An antibody Fv against a Rieske domain

A phenylalanine stands out on one strand of the target, a Rieske domain-containing protein from Bacteria candidate phyla. The site around its aromatic ring includes charged side chains and loops with exposed backbone. A series of antibody Fv variants is compared against this surface. All structures and outcomes described here are model predictions, and none comes from experiment.

The target sequence is: MARVKVLELAALPPGQAALVSVEGQDVALFHRGNEIFAIGNTCPHQGGNLADGFIEGTIVTCPLHGWEFDLPSGACMTIPGESVPRYAVTVEDGAVFLEEAP

The starting Fv is: VH: QVQLQQSGPRLVRPSQTLSLTCAISGDSVSGAIIYESWIRQSPSRGLEWLGRTPHKDEQLNDYAVSVKSRITVNPDTSRNQFTLQLNSVTPEDTALYYCARAVMYSVNGRQIVKFYWGQGTLVTVSS VL: QSALTQPASVSGSPGQSITISCTGTSSDIGANGTVNWYQQHPDKAPKVLLYEVSKRSSGVSSRFSGSKSGNTASLTISGLQAEDQADYHCSSKTTSNTFVFGGGTKLTVL

This is the structural model for those sequences.
Amino acid sequence: MARVKVLELAALPPGQAALVSVEGQDVALFHRGNEIFAIGNTCPHQGGNLADGFIEGTIVTCPLHGWEFDLPSGACMTIPGESVPRYAVTVEDGAVFLEEAP
Amino acid sequence: QVQLQQSGPRLVRPSQTLSLTCAISGDSVSGAIIYESWIRQSPSRGLEWLGRTPHKDEQLNDYAVSVKSRITVNPDTSRNQFTLQLNSVTPEDTALYYCARAVMYSVNGRQIVKFYWGQGTLVTVSS
Amino acid sequence: QSALTQPASVSGSPGQSITISCTGTSSDIGANGTVNWYQQHPDKAPKVLLYEVSKRSSGVSSRFSGSKSGNTASLTISGLQAEDQADYHCSSKTTSNTFVFGGGTKLTVL
């Protein structure tokens, strides 16, 4: 996808998550420290919402069945070989932008 | 008020299995991610995390490398308790054993965590 | 030996600020680790003061604060009070999804 503005930075304070929709795809955003991570929102196991997940460090745990995903990479830590899409995040002029990860 | 009540033997012989139970009272469990853990403490080794069991169907237990071959932590949600089994104990397993519970949930993207600890069970391993 | 290094003891007078450090390897504490701090009074179970480096548990005074830079986390206690005399421990989640503790620090309030 092309670079897309998805929300104002002020709408995603540190320590908070948000759900956005980009070109029909649900994307979960996580503000951790001075970084924002973006991964596909839908857990591949049975469709849990990762934006509602529990975060420990940089790992989000799906609230349905507990699959764990690495926020920087989108990789599933519970089942090797599984993943969710990762998005590149940029912040410019108080706005958060997404684009496909390289 | 949530309370963790520990029970189990205070003396175990070398080579036997140490079994401890942690019963939870005053807690209403729904919708959260829950980790139930065992930690031990000794004068020579300080605090030592042993392992934890989650309550979600597809989460796996995590165990400390030093005990991974000997340890099992089991939830028992029907009795609102969880257990520790440590096989093939030696005197080096003598310690004050604690159970702990972390309840984690998210509200509007904000993480909330509540922590609970038992009062400890001193277990001596000797002949 | 403990995976995380803390000073064995620190002391301070009422009203002072003190800081307790917790240092380890990048794999034990350096990555965006889950650093917790615990207060333990004699004959009592540890109590979680801080989690996720700097978040205070419910009911914990704002006199307790935490930070982390690189491989070192710090607990700061400001406005030191007599009841702060206790053992203080740190822990971290490792890159191997296990937890390690520091050796503990005995705080004496003079």

The prefixes H: and L: mark the binder's heavy and light chains, and residues without a prefix belong to the target. Numbering runs sequentially along each chain and follows no antibody scheme. At the start, H:I33 and H:M104 rest against the phenylalanine, F54, while H:R52 and L:K93 form salt bridges with E56.

The first variant changes S to K at position H:106 in CDR-H3, where the serine only grazes D52. It is predicted to bind much more tightly and becomes the best design so far. The lysine hydrogen-bonds to the backbone of D52 and G53 and lies against F54, so its length probably lets the amine reach carbonyl groups while its hydrocarbon stem covers the ring. The pose also shifts, which may contribute: H:R52 trades E56 for E68, H:Y35 bonds to the G66 backbone, H:L60 meets W67, and H:K56 leaves P63 and H65.

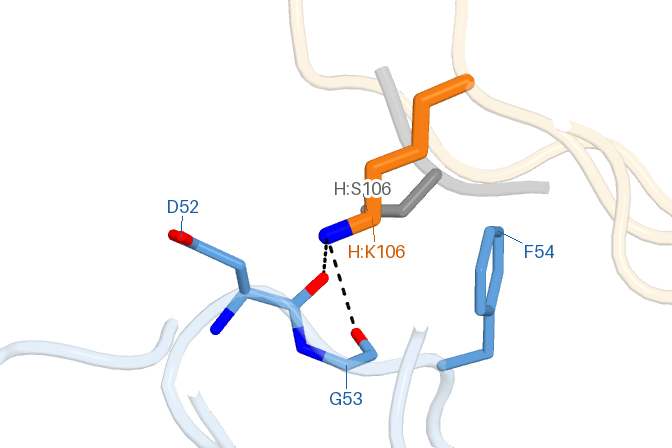
S (gray) to K (orange) at position H:106, with target residues D52, G53 and F54 in blue and the old binder laid onto the new pose. Here and below, any dashes link polar atoms that lie close in one sampled model; the text counts only contacts that most of the models share.

With H:K106 in place, a variant changes N to L at position L:32 in CDR-L1. The asparagine touches I59 and shares a main-chain hydrogen bond with T58. The mutation is predicted to diminish binding. Leucine keeps I59 and reaches M77 but loses the hydrogen bond, a loss that the added nonpolar contact apparently does not repay.

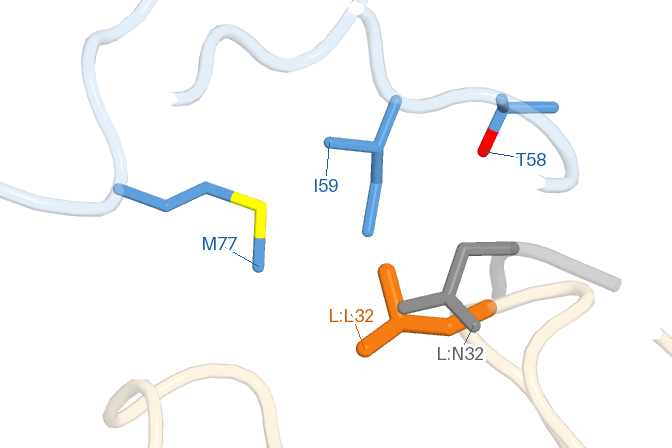
N to L at position L:32, beside T58, I59 and M77.

The same asparagine, with its contacts to T58 and I59, is replaced in the mutation N to T at position L:32. Predicted binding is much weaker than for the best design so far. Threonine preserves the main-chain bond but no longer touches I59, which suggests that the bond alone is insufficient and side-chain reach matters too.

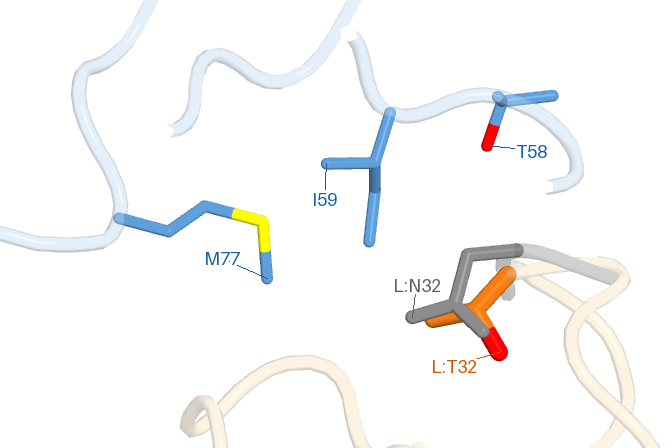
N to T at position L:32, beside T58, I59 and M77.

In CDR-H1, Y to F at position H:35 removes the hydroxyl from a tyrosine that hydrogen-bonds to the G66 backbone. This variant is predicted to bind more tightly, and the mutation is carried forward. The phenylalanine makes only glancing contact with T61, G66 and E68, but nearby H:I33 now settles against G66. Closer nonpolar packing may be worth more here than a hydroxyl that must shed water to bond.

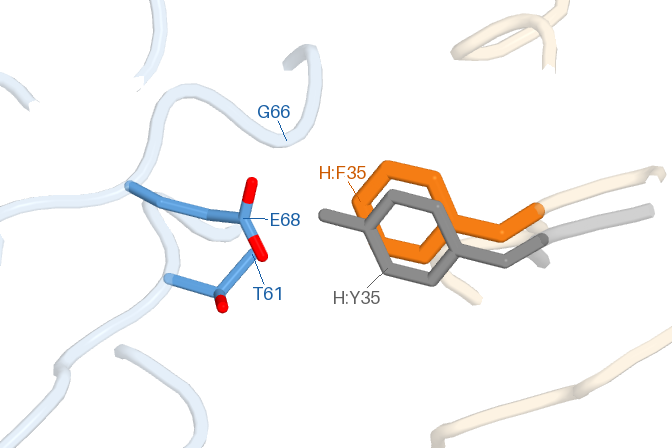
Y to F at position H:35, near T61, G66 and E68.

The mutation I to T at position H:33 replaces that isoleucine, which now contacts F54, P63, H65 and G66. It is predicted to diminish binding. Threonine keeps F54 and hydrogen-bonds to the P63 backbone, but gives up H65 and G66. The smaller, more polar side chain probably covers this loop less well.

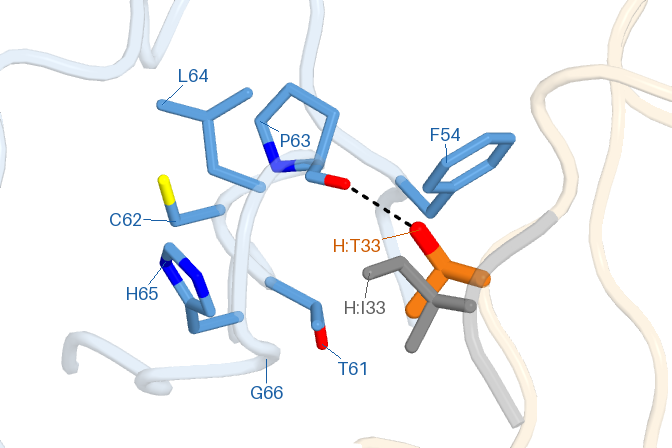
I to T at position H:33, with F54 and the stretch from T61 to G66.

On the light chain, G to T at position L:33 adds a side chain to a CDR-L1 residue that just brushes G57. The variant is predicted to bind much more weakly. Threonine does contact G57, but L:E52 loses its packing there and L:N32 loses both T58 and I59. The added bulk seems to displace its neighbours, where glycine leaves them room.

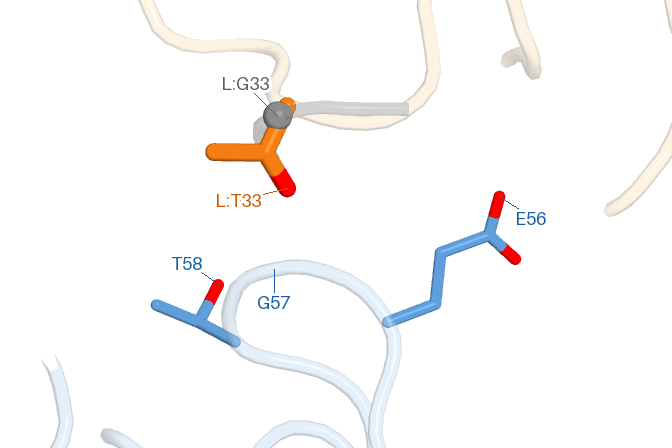
G to T at position L:33, beside E56, G57 and T58.

Another variant makes the change I to M at position H:33, where isoleucine lies against F54, P63, H65 and G66. Weaker binding is predicted. Methionine exchanges H65 for T61, and the surroundings rearrange: H:R52, H:M104 and H:Q111 gain contacts at E56 or I55, while H:L60 leaves I79, H:M104 leaves T61 and L:N32 loses its bond to T58. Shape thus appears to matter as well as hydrophobicity.

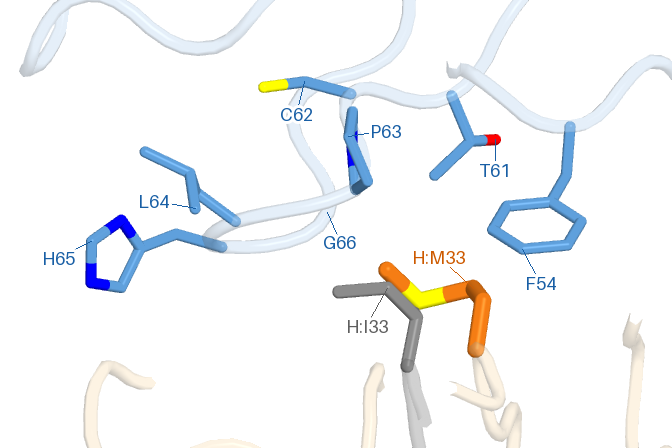
I to M at position H:33, with F54 and the stretch from T61 to G66.

The mutation N to S at position L:32 shortens the residue that bonds to T58 and touches I59. It is predicted to diminish binding greatly. Serine holds no lasting contact with the target. Of the residues tried here, only asparagine makes both contacts, and the replacements that lose I59 fare worst, which points to the value of reaching that side chain.

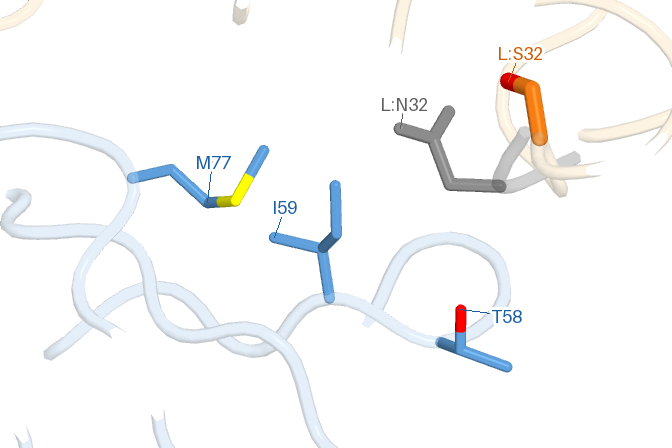
N to S at position L:32, beside T58, I59 and M77.

In CDR-H3, M to L at position H:104 alters a side chain resting on F54 and T61. Predicted binding is essentially unchanged, and methionine stays. Leucine keeps F54 but not T61, so nonpolar contact with the ring is probably the main contribution of this position.

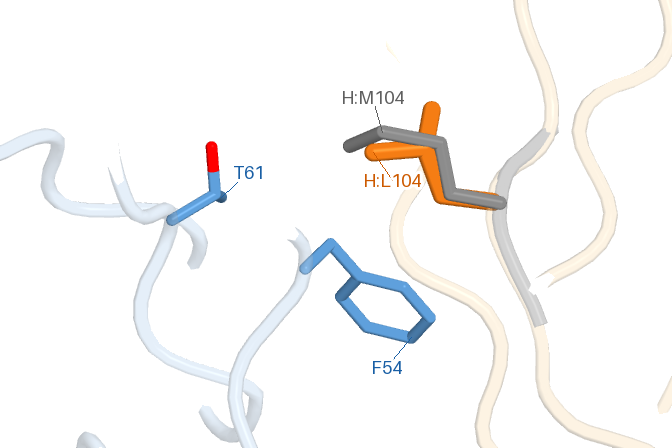
M to L at position H:104, with F54 and T61.

The change I to Q at position H:33 puts an amide where isoleucine meets F54, P63, H65 and G66. This variant is predicted to bind far more weakly. Glutamine touches only F54 and T61. As with methionine, H:L60 leaves I79, H:M104 leaves T61 and the L:N32 bond breaks, despite new contacts from H:R52, H:K56 and H:Q111. The three replacements together suggest that a branched, nonpolar side chain of isoleucine's size best bridges the ring and the loop.

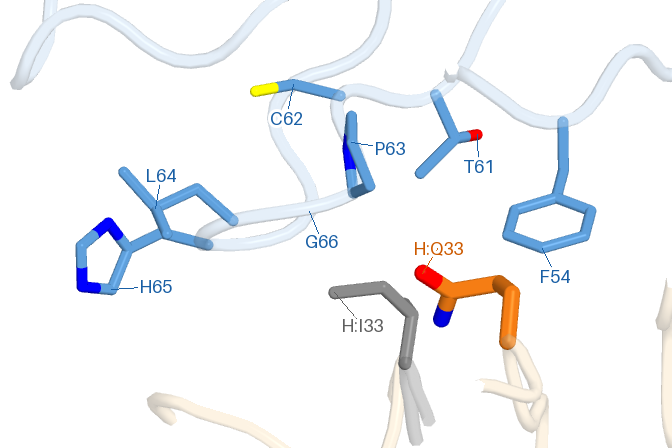
I to Q at position H:33, with F54 and the stretch from T61 to G66.

The mutation Q to R at position H:111 affects a CDR-H3 glutamine that leans on F54 and hydrogen-bonds to the I55 backbone. Much weaker binding is predicted. The variant cannot be placed reliably on the target, so its contacts offer no explanation. Arginine may simply be too long for a spot so near the target's backbone.

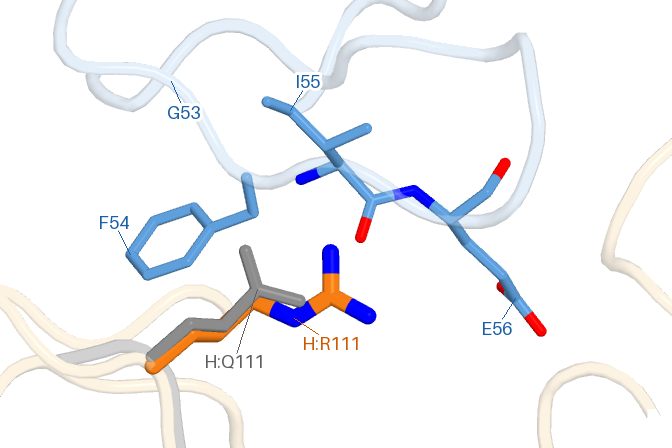
Q to R at position H:111, with the variant laid onto the earlier design's pose beside G53, F54, I55 and E56.

In CDR-L2, E to K at position L:52 reverses a charge. The glutamate forms a salt bridge with R32, touches E56 and G57, and hydrogen-bonds to the G57 backbone. The mutation is predicted to diminish binding sharply. Lysine still touches E56 and finds the I55 backbone, but R32 and G57 are lost. With L:K55 already close to R32, another positive charge probably adds repulsion.

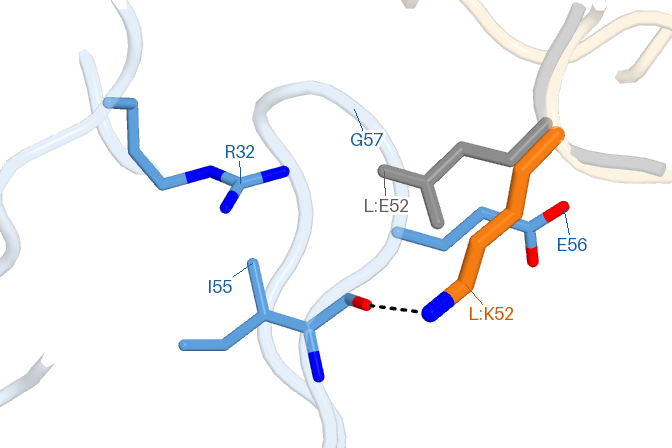
E to K at position L:52, with R32, I55, E56 and G57.

The change T to S at position L:34 removes a methyl group from a CDR-L1 residue that sits against E56. The variant is predicted to bind much more weakly. Serine keeps that contact and even adds a hydrogen bond to E56, yet L:N32 loses T58 and I59, and L:K93 also leaves I59. The branched threonine may help hold the loop in position for those contacts.

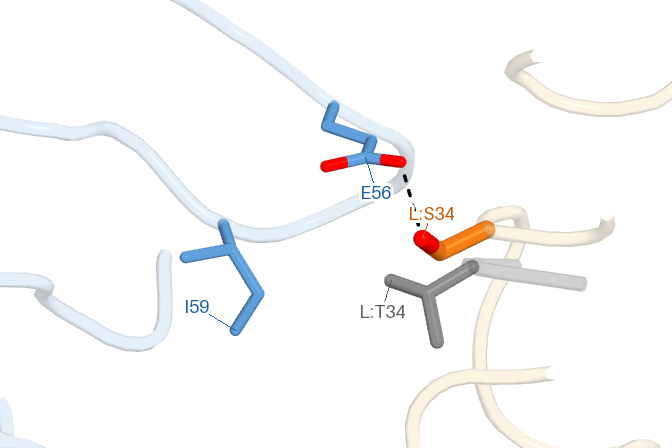
T to S at position L:34, with E56 and I59.

The mutation A to K at position H:102 lengthens a CDR-H3 residue that has no consistent contact with the target. It is predicted to boost binding and joins H:K106 and H:F35 in the best design so far. The lysine forms a salt bridge with E56, which now touches H:M104 instead of L:T34. The gain probably comes from giving this acid a positive partner, a role that H:R52 leaves when the pose shifts.

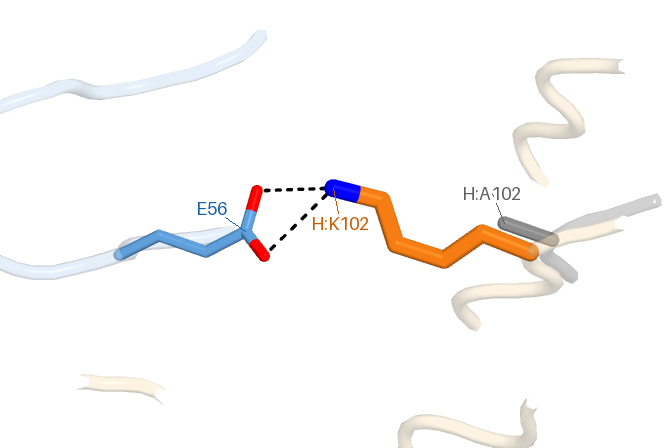
A to K at position H:102, beside E56.

The change K to H at position H:102 replaces that lysine, paired with E56, by a shorter and often neutral residue. The variant is predicted to bind about equally well, and lysine is retained. Histidine hydrogen-bonds to E56, while L:K93 gains M77 and L:E52 loses its packing against G57. A polar partner for E56 may therefore suffice without a full charge.

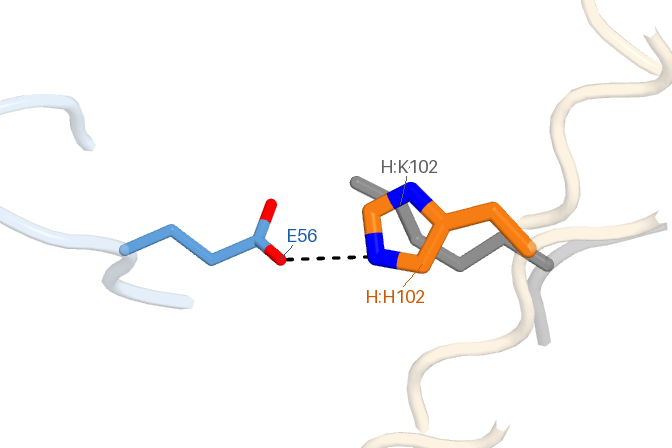
K to H at position H:102, beside E56.

The best design overall combines S to K at position H:106, Y to F at position H:35 and A to K at position H:102. It is predicted to bind much more tightly than the start, and its interface is modelled with confidence.

Its sequence is: VH: QVQLQQSGPRLVRPSQTLSLTCAISGDSVSGAIIFESWIRQSPSRGLEWLGRTPHKDEQLNDYAVSVKSRITVNPDTSRNQFTLQLNSVTPEDTALYYCARKVMYKVNGRQIVKFYWGQGTLVTVSS VL: QSALTQPASVSGSPGQSITISCTGTSSDIGANGTVNWYQQHPDKAPKVLLYEVSKRSSGVSSRFSGSKSGNTASLTISGLQAEDQADYHCSSKTTSNTFVFGGGTKLTVL

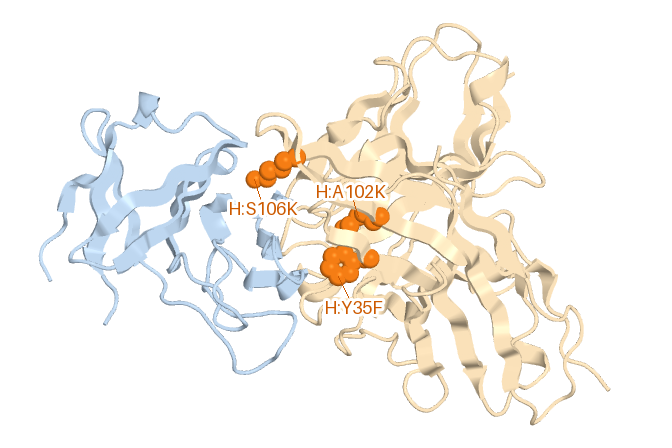
The final complex, with the target in pale blue, the binder in pale orange and the side chains that differ from the start as orange spheres.

The predictions favor a binder that surrounds F54 with nonpolar surface and hydrogen-bonds to the backbone beside it. That means isoleucine at H:33, methionine or leucine at H:104, a long lysine at H:106 reaching D52 and G53, and glutamine at H:111 meeting I55. Phenylalanine is preferred to tyrosine at H:35. Around this core, the favored design answers the target's charges, with lysine or histidine at H:102 for E56, glutamate at L:52 for R32, and H:R52 and L:K93, neither of them varied, for E68.

In CDR-L1, the predictions favor keeping L:N32, L:G33 and L:T34, which together appear to hold the loop against T58 and I59. They argue against added bulk at L:33, a positive charge at L:52, arginine at H:111, and polar or longer side chains at H:33. A new hydrogen bond is predicted to be a poor trade on this surface when it costs the packing of H:I33 or the light chain's hold on R32, T58 and I59.